# Side-chain swaps in a minibinder against an AraC family regulator

The target was an AraC family transcriptional regulator from Bacteroidota, possibly a single domain of it.

Target sequence: MMVSDTTVQQAAKYILENLDRRGLSVHEVARAVYISERQFYRHLKKTTGMTPYLFIQKIRLQEAKHLADEKAVDSIEELARSVGYTRADHFVHLFSRKFGRHPQDILDS

Starting binder sequence: GLVEAVRRFLDAVIESFREILKAIPDPFDRDKAAHALKDINNRVGKLVEAIIKATDDPETKRRLKEALNEFNRRFSDLMQ

Predicted structure:
């Protein structure tokens, strides 16, 4: 079954609108774009090279970078929660690995 | 001591995750398992954070934080 190029854009939109939900799942994203989880996996892997797990992580971290650049939050714990991470230490590791900078350094800049 | 016990525990967790993922041949099913492992990883991390909070000795606390940082790195490597 063919899946359109707009499906990835719609999935990203859904994820961005639900970033702070601990229960955000691949099932919910796939339902929101009217395809099965397996079709979503296949299409996302083909079009972006990413699994759904990594795609969601990318979007969370990109929004965290945006919020940090804008100084929209006061602390790393608030930053992590805003984008769906319950552990600040895990979030800091992922953020630093992706952007090469500690999120506190951005908040303090 | 405490730091060594925590390191051994975290090592065992990482190796268990590796074996679970290795045992799942279908990449779609493996990705679904990765989401479940993330939930377990969160619980393990919170346990170590509680141990750190309950630890008064600054050097012991520092070494536990290092062990947790290494655990985070090893988990993210598995998820790649």
């Amino acid at each position: 079954m063919m899946v359109s190029d707009t499906t990835v854009q719609q999935a990203a939109k859904y994820i961005l609108e639900n970033l702070d939900r601990r229960g955000l799942s691949v099932h919910e994203v796939a339902r929101a774009v009217y395809i099965s989880e397996r079709q979503f996996y296949r299409h996302l892997k083909k079009t972006t090279g990413m699994t759904p797990y990594l795609f969601i992580q990318k979007i969370r971290l990109q929004e965290a970078k945006h919020l940090a650049d804008e100084k929209a939050v006061d602390s790393i714990e608030e930053l992590a929660r805003s984008v769906g991470y319950t552990r600040a230490d895990h979030f800091v590791h992922l953020f630093s690995r992706k952007f090469g900078r500690h999120p506190q350094d951005i908040l303090d800049s | 001591g405490l730091v060594e016990a925590v390191r051994r525990f975290l090592d065992a967790v990482i190796e268990s995750f590796r074996e679970i993922l290795k045992a799942i041949p279908d990449p779609f099913d493996r990705d679904k398992a990765a989401h479940a492992l993330k939930d377990i990883n969160n619980r393990v991390g919170k346990l170590v954070e509680a141990i750190i909070k309950a630890t008064d000795d600054p050097e012991t606390k520092r070494r536990l934080k290092e062990a947790l940082n290494e655990f985070n790195r090893r988990f993210s490597d598995l998820m790649q």

Every structure and binding outcome described here came from computation, and none was measured in the laboratory.

## The ends of helix 2 and the face of helix 3

Trial 1 made the swap K46D in the binder's helix 2, and the modelled interaction got weaker. The lysine had hydrogen-bonded to the backbone of the target's T86 and lain against T86 and R87, whereas the aspartate only grazed R87. A new salt bridge between the binder's D29 and the target's R38 did not compensate. Aspartate was probably too short to replace the lysine, and the starting design remained the current lead.

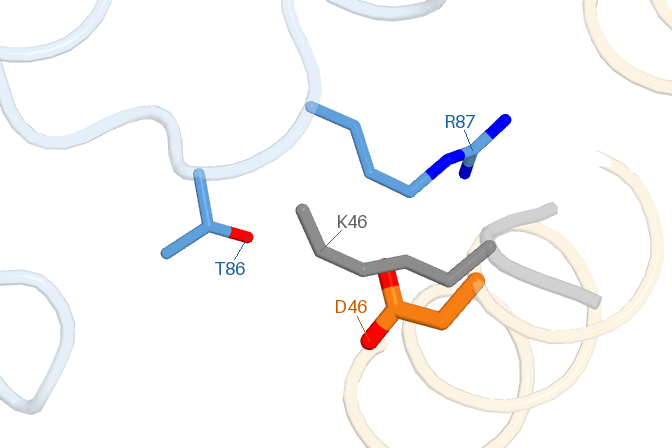
K46D beside the target's T86 and R87, with the old side chain in gray, the new one in orange and target residues in blue. Only one of the repeated predictions is pictured each time, with dashes for its possible hydrogen bonds; the text counts only contacts that most of the models share.

Trial 2 combined P27Y in helix 2 with S76Y in helix 3, and computed binding went down sharply. The proline had rested on the target's Y41, and the serine had hydrogen-bonded to its H93 and R97. The variant could not be placed reliably on the target. Either tyrosine may have been too bulky for a site that had held a small residue.

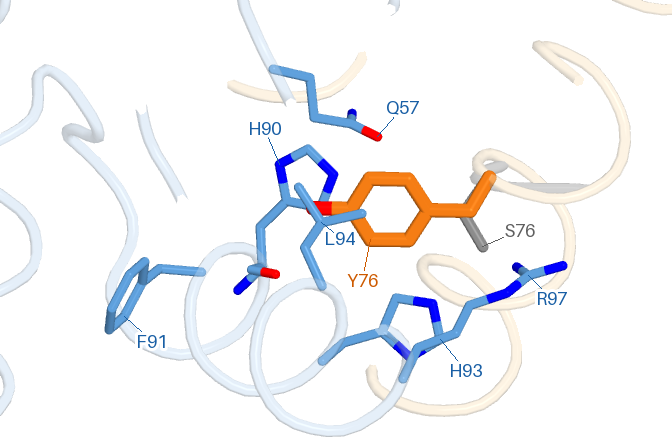
S76Y, laid onto the earlier design's pose, among the target's Q57, H90, F91, H93, L94 and R97.

In trial 3, K32Y and R73K were together predicted to weaken binding greatly. K32 had formed a salt bridge with the target's E37, and R73 had leaned on its H93. No dependable binding geometry emerged. Tyrosine removed a complementary charge while lysine preserved one, which made K32Y the more suspect swap, though neither was tried alone.

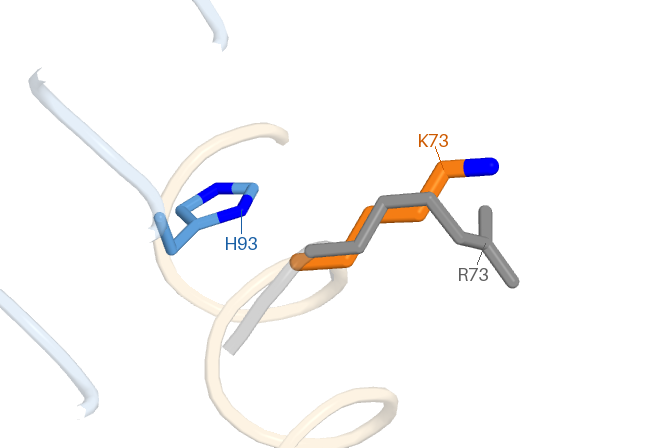
R73K next to the target's H93.

Trial 4 paired N72I with S76D, both in helix 3, and the modelled interaction became far weaker. Isoleucine still touched the target's D89, H90 and H93 but could not make the asparagine's hydrogen bonds to R87 and D89. The aspartate hydrogen-bonded to H90 and H93, in place of the serine's H93 and R97, and packed against H93 and L94. The binder's L68 also left D89, and new contacts from its D29 to the target's R38 and its Q80 to R97 did not offset the losses. A greasy side chain among these polar groups was a plausible cause.

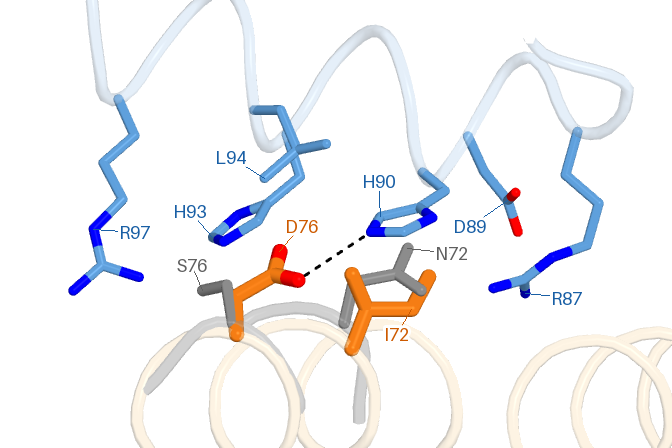
N72I and S76D facing the target's R87, D89, H90, H93, L94 and R97.

## The loop before helix 2 and its neighbours

Trial 5 introduced D26G and K32Q, giving a design expected to be a much weaker binder. D26, in the loop before helix 2, had formed a salt bridge with the target's R38, and K32 had done the same with E37. Neither replacement carried a charge, and the model found no convincing complex. Lost charge pairing was a likely reason, although glycine could also have loosened the loop.

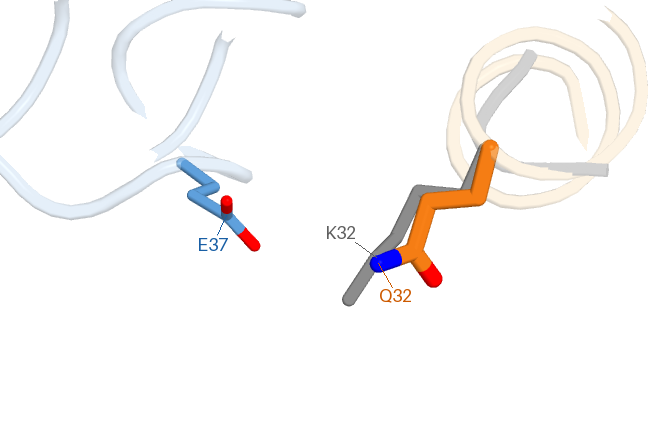
K32Q, superimposed on the earlier design's pose, near the target's E37.

With I24T and S76D in trial 6, the modelled interaction got stronger. Loop position 24 made no lasting contact with the target before or after. D76 again gave up the serine's bond to R97, hydrogen-bonded to the target's H90 and H93, and lay against H93 and L94, while the binder's D31 gained contact with the target's P52. A carboxylate can accept hydrogen bonds from histidines, but an indirect effect of T24 could not be excluded. Both swaps entered the current lead, and the result pointed to N72I as the likelier problem in trial 4.

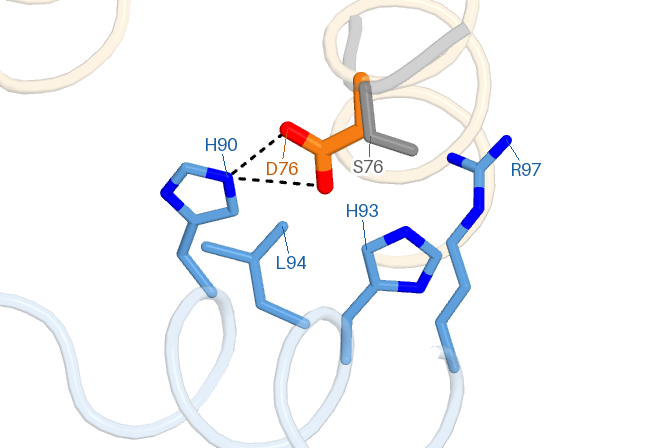
S76D with the target's H90, H93, L94 and R97.

## Along helix 2

N42D, the only swap in trial 7, was predicted to strengthen binding. The asparagine had merely brushed the target's T86, R87 and H90. The aspartate settled against R87 and formed a salt bridge with it, while the binder's E49 lost its own bridge to that arginine. Adding a negative charge with almost no change in size apparently gave R87 a better-placed partner. D42 was carried forward.

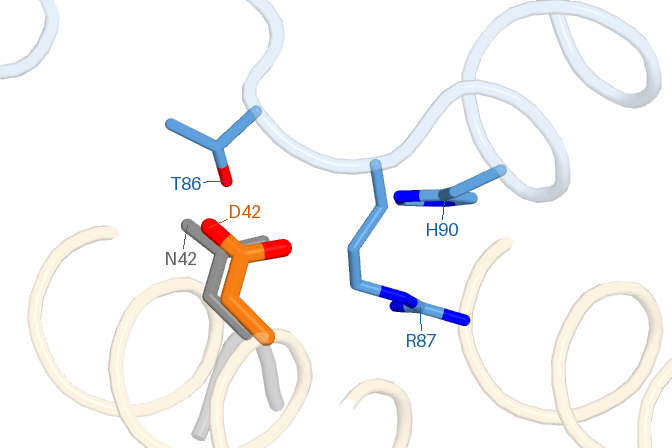
N42D near the target's T86, R87 and H90.

Trial 8 brought in H35E and E49N, and computed binding stayed about level. The histidine had packed against the target's V26 and Y53; glutamate kept V26 and hydrogen-bonded to its backbone, but lost Y53. N49 replaced a like-charge approach to the target's D89 with a hydrogen bond. Meanwhile the binder's D31 shifted its packing from the target's P52 to T51, and K46 let go of T86. Gains and losses may have cancelled, and neither swap was kept.

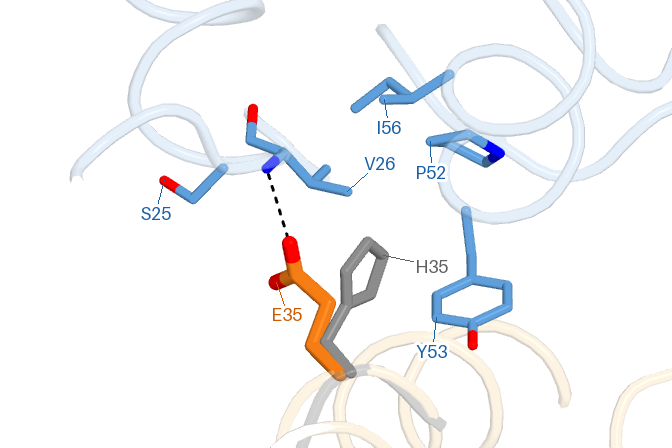
H35E among the target's S25, V26, P52, Y53 and I56.

A36R, in trial 9, left the modelled interaction essentially unchanged. Neither side chain engaged the target steadily, so the added length and charge seemed to have nothing to act on. The current lead kept its alanine.

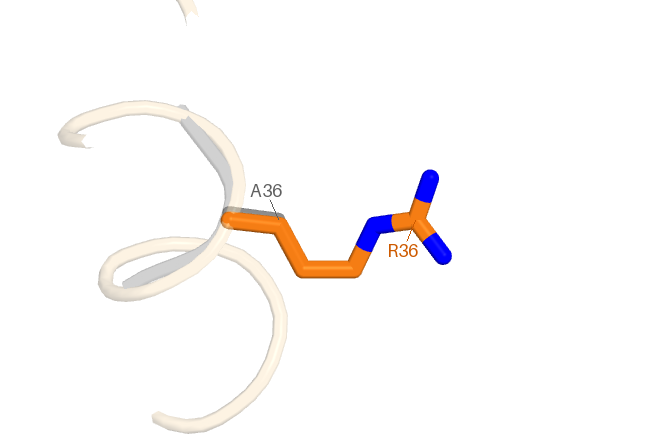
A36R, with no target residue close enough to be drawn.

Trial 10 tested P27F with E49Y, and computed binding went down. Phenylalanine lay against the target's Y41, as proline had. Tyrosine removed the negative charge near D89 but found no stable partner, and the binder's K46 lost its hydrogen bond to the T86 backbone. The larger rings thus added no new contacts, and losing proline may have altered the start of helix 2.

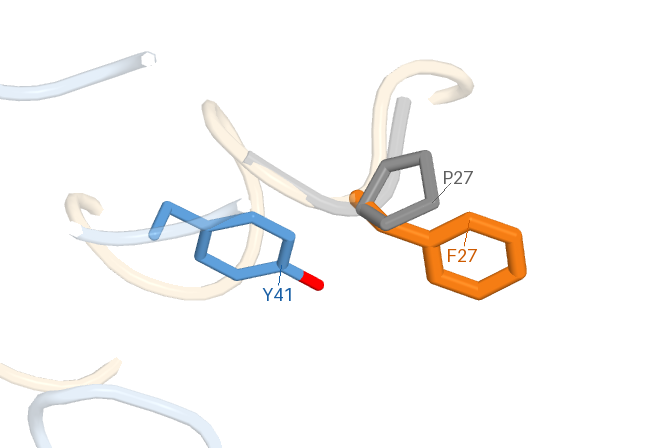
P27F against the target's Y41.

## Aromatic and polar contacts across both helices

In trial 11, D26S and F75T produced what was expected to be a far weaker binder. Serine lost the salt bridge to the target's R38, and threonine lost the phenylalanine's packing against H90. The binder's P27, D31 and N41 also gave up contacts with the target's Y41, P52 and R87, respectively, although E49 came to touch R87. Shortening side chains at separate parts of the interface seemed to have unsettled the whole fit.

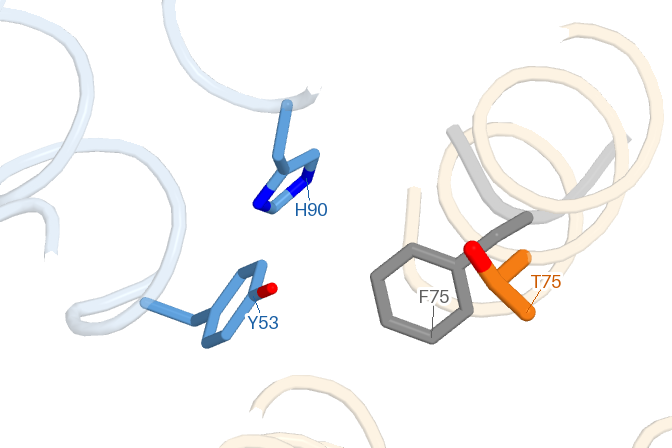
F75T near the target's Y53 and H90.

Trial 12 made the swaps F28E and K46E, which were predicted to weaken binding. F28 had spread across the target's E37, R38 and Y41. Glutamate retained R38 and Y41 and formed a salt bridge with R38, but the binder's D26 lost its own, so the arginine merely changed partners. E46 still touched the target's R87 but no longer T86. Either the missing ring or the acid at 46 could have been responsible, the latter echoing trial 1.

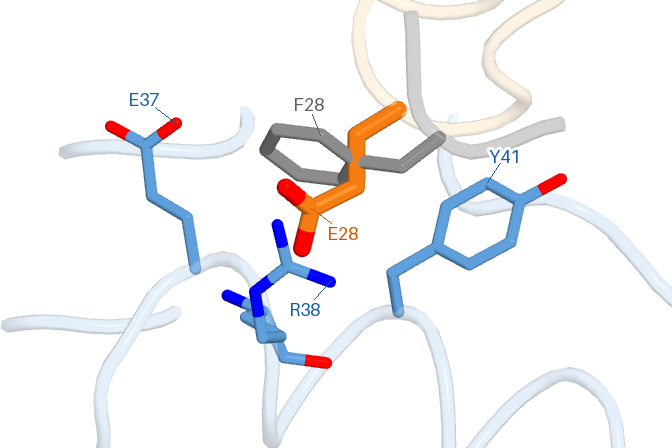
F28E beside the target's E37, R38 and Y41.

After N41S in trial 13, computed binding hardly moved. The asparagine had been hydrogen-bonded to the target's R87, including through the backbone, while serine scarcely reached it. The binder's E49 gained contact with R87. With D42 also paired to that arginine, the N41 bonds appeared dispensable, but the swap offered no advantage and was not retained.

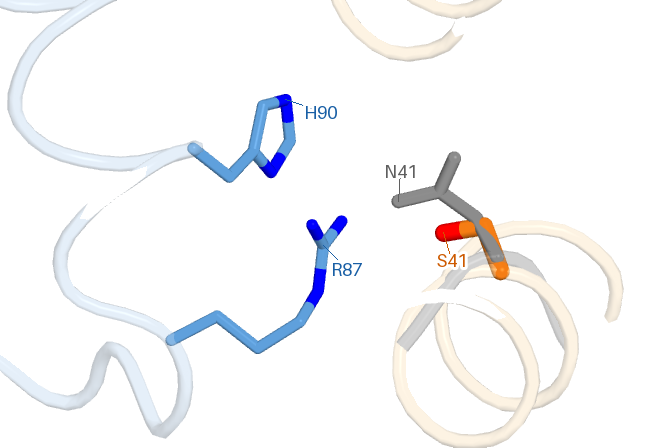
N41S near the target's R87 and H90.

Trial 14 joined D26Y to L68K, and the modelled interaction got much weaker. D26 had paired with the target's R38, and L68, in helix 3, had rested against D89. Although lysine might have complemented D89, no trustworthy arrangement of the complex was found. Every replacement of D26 had now accompanied a large predicted loss, always alongside another swap.

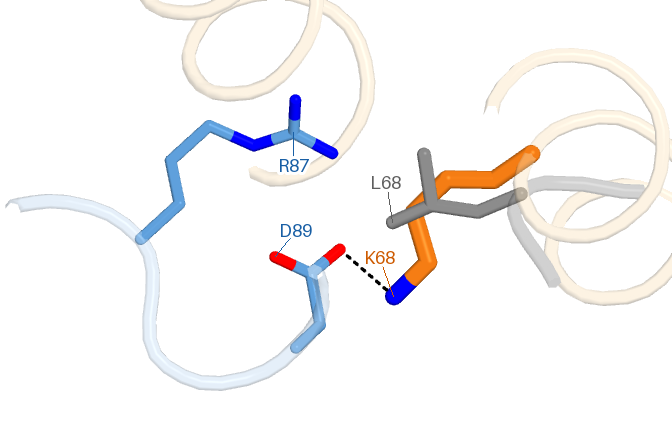
L68K by the target's R87 and D89.

The helix 3 swaps N72L and D77I, in trial 15, sent computed binding steeply down. Leucine touched the target's D89 and H90 but lost the hydrogen bonds to R87 and D89 and the contact with H93. Isoleucine abandoned the salt bridge to R97. The binder's N41 and D42 also lost bonds to R87, which paired with E49 instead, and K46 lost its bond to T86. As in trial 4, a hydrophobic residue at 72 coincided with a disrupted polar network.

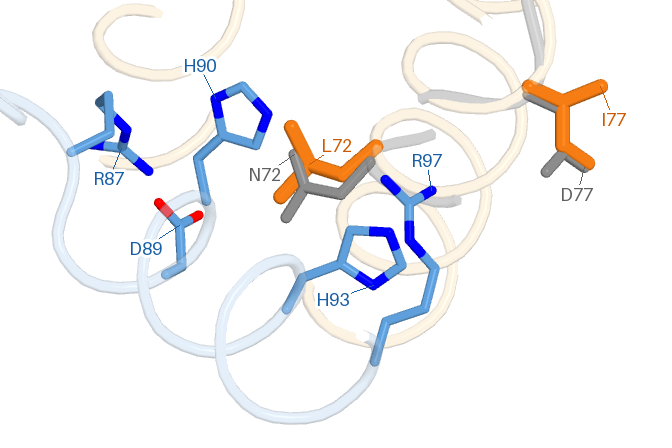
N72L and D77I opposite the target's R87, D89, H90, H93 and R97.

## Around the target's R87, D89 and R97

Trial 16 combined E49N with E66A, and the result was expected to be a stronger binder. As in trial 8, asparagine turned a likely repulsion from the target's D89 into a hydrogen bond, and the binder's K46 released T86. Position 66, in helix 3, had no persistent target contact in either form. The bond to D89 offered the more direct explanation, though E49N was never tested alone. Both swaps joined the current lead.

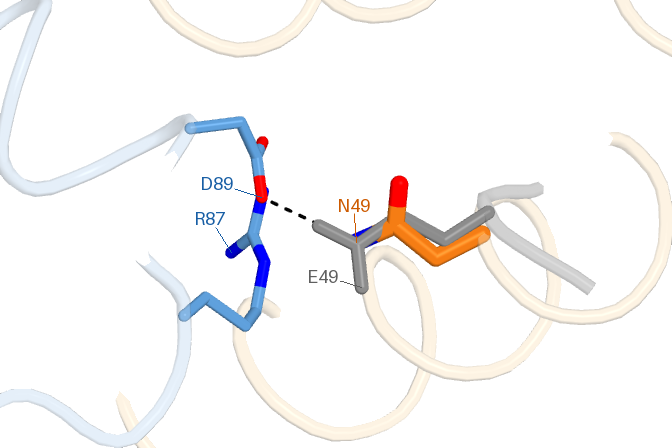
E49N with the target's R87 and D89.

In trial 17, K46L and the reversion D76S made no appreciable difference to the modelled interaction. Leucine kept the lysine's packing against the target's R87 and removed a positive charge near R22. Serine regained hydrogen bonds to H93 and R97 while giving up H90 and L94. Either the effects offset one another or both were small, which left the advantage of D76 uncertain. The current lead stood.

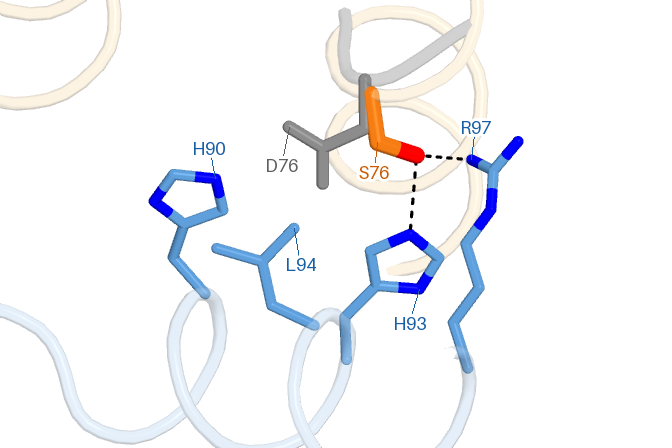
D76S among the target's H90, H93, L94 and R97.

F28K and D77Y, tried together in trial 18, were predicted to weaken binding severely. Lysine still touched the target's E37 and R38, but it lost Y41 and brought a positive charge close to R38. Tyrosine forfeited the salt bridge to R97 and made no stable contact in return. Both swaps plausibly worsened the electrostatic match with the target's arginines.

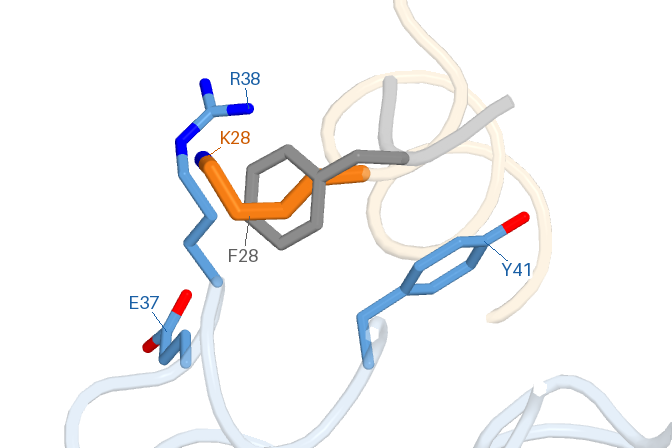
F28K facing the target's E37, R38 and Y41.

Trial 19 applied G45I and L68F, and computed binding fell a long way. G45, in helix 2, had lightly touched the target's R87, and L68 had lain against D89. The model could not settle on a credible bound position. Added bulk may have crowded this region, but without new contacts to inspect, that remained conjecture.

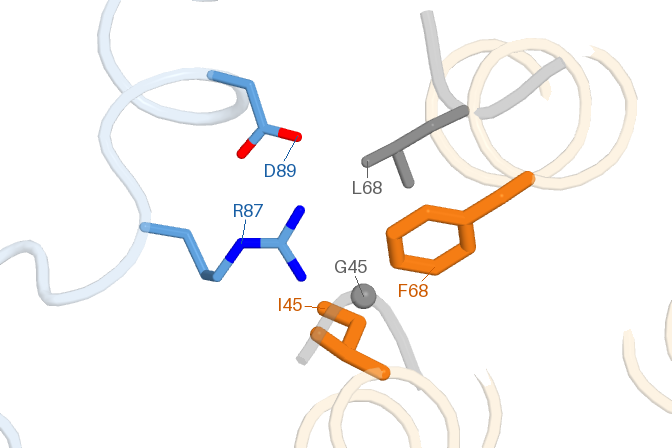
L68F and G45I near the target's R87 and D89.

## The resulting interface

The best design was that of trial 16, carrying I24T, N42D, E49N, E66A and S76D. Its interface was modelled with confidence, and it was expected to be a far stronger binder than the starting design.

Final binder sequence: GLVEAVRRFLDAVIESFREILKATPDPFDRDKAAHALKDINDRVGKLVNAIIKATDDPETKRRLKAALNEFNRRFDDLMQ

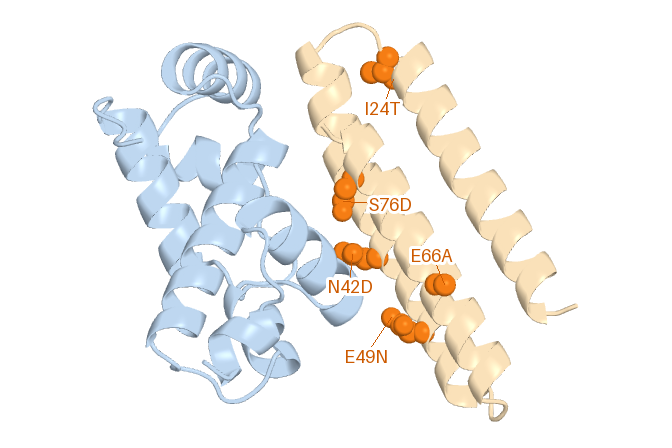
The whole final complex, with the target in pale blue, the binder in pale orange and the side chains that differ from the start as orange spheres.

The predictions favored a binder that met the target's arginines with acids: D26 for R38, D42 for R87 and D77 for R97. Of these, only D42 was supported by an isolated swap. Near the target's D89 they favored neutral amides able to hydrogen-bond, N49 and N72, and opposite its E37 the positive K32. Beside the target's H90 and H93, position 76 suited a small polar residue, aspartate or serine.

The favored designs also kept the binder's P27 and F28 against the target's Y41, F75 against H90 and L68 against D89. The binder's A34, H35, K38 and M79 surrounded the target's Y53, though of these only H35 was varied. Positions 36 and 41 tolerated the swaps tried.

The clearest swap to avoid was aspartate at binder position 46. With less certainty, because the swaps came in pairs, the predictions also argued against hydrophobic residues at 72, charged residues at 28, large rings at 27 and 76, added bulk at 45 and 68, and removal of the ring at 75 or the charges at 26, 32 and 77.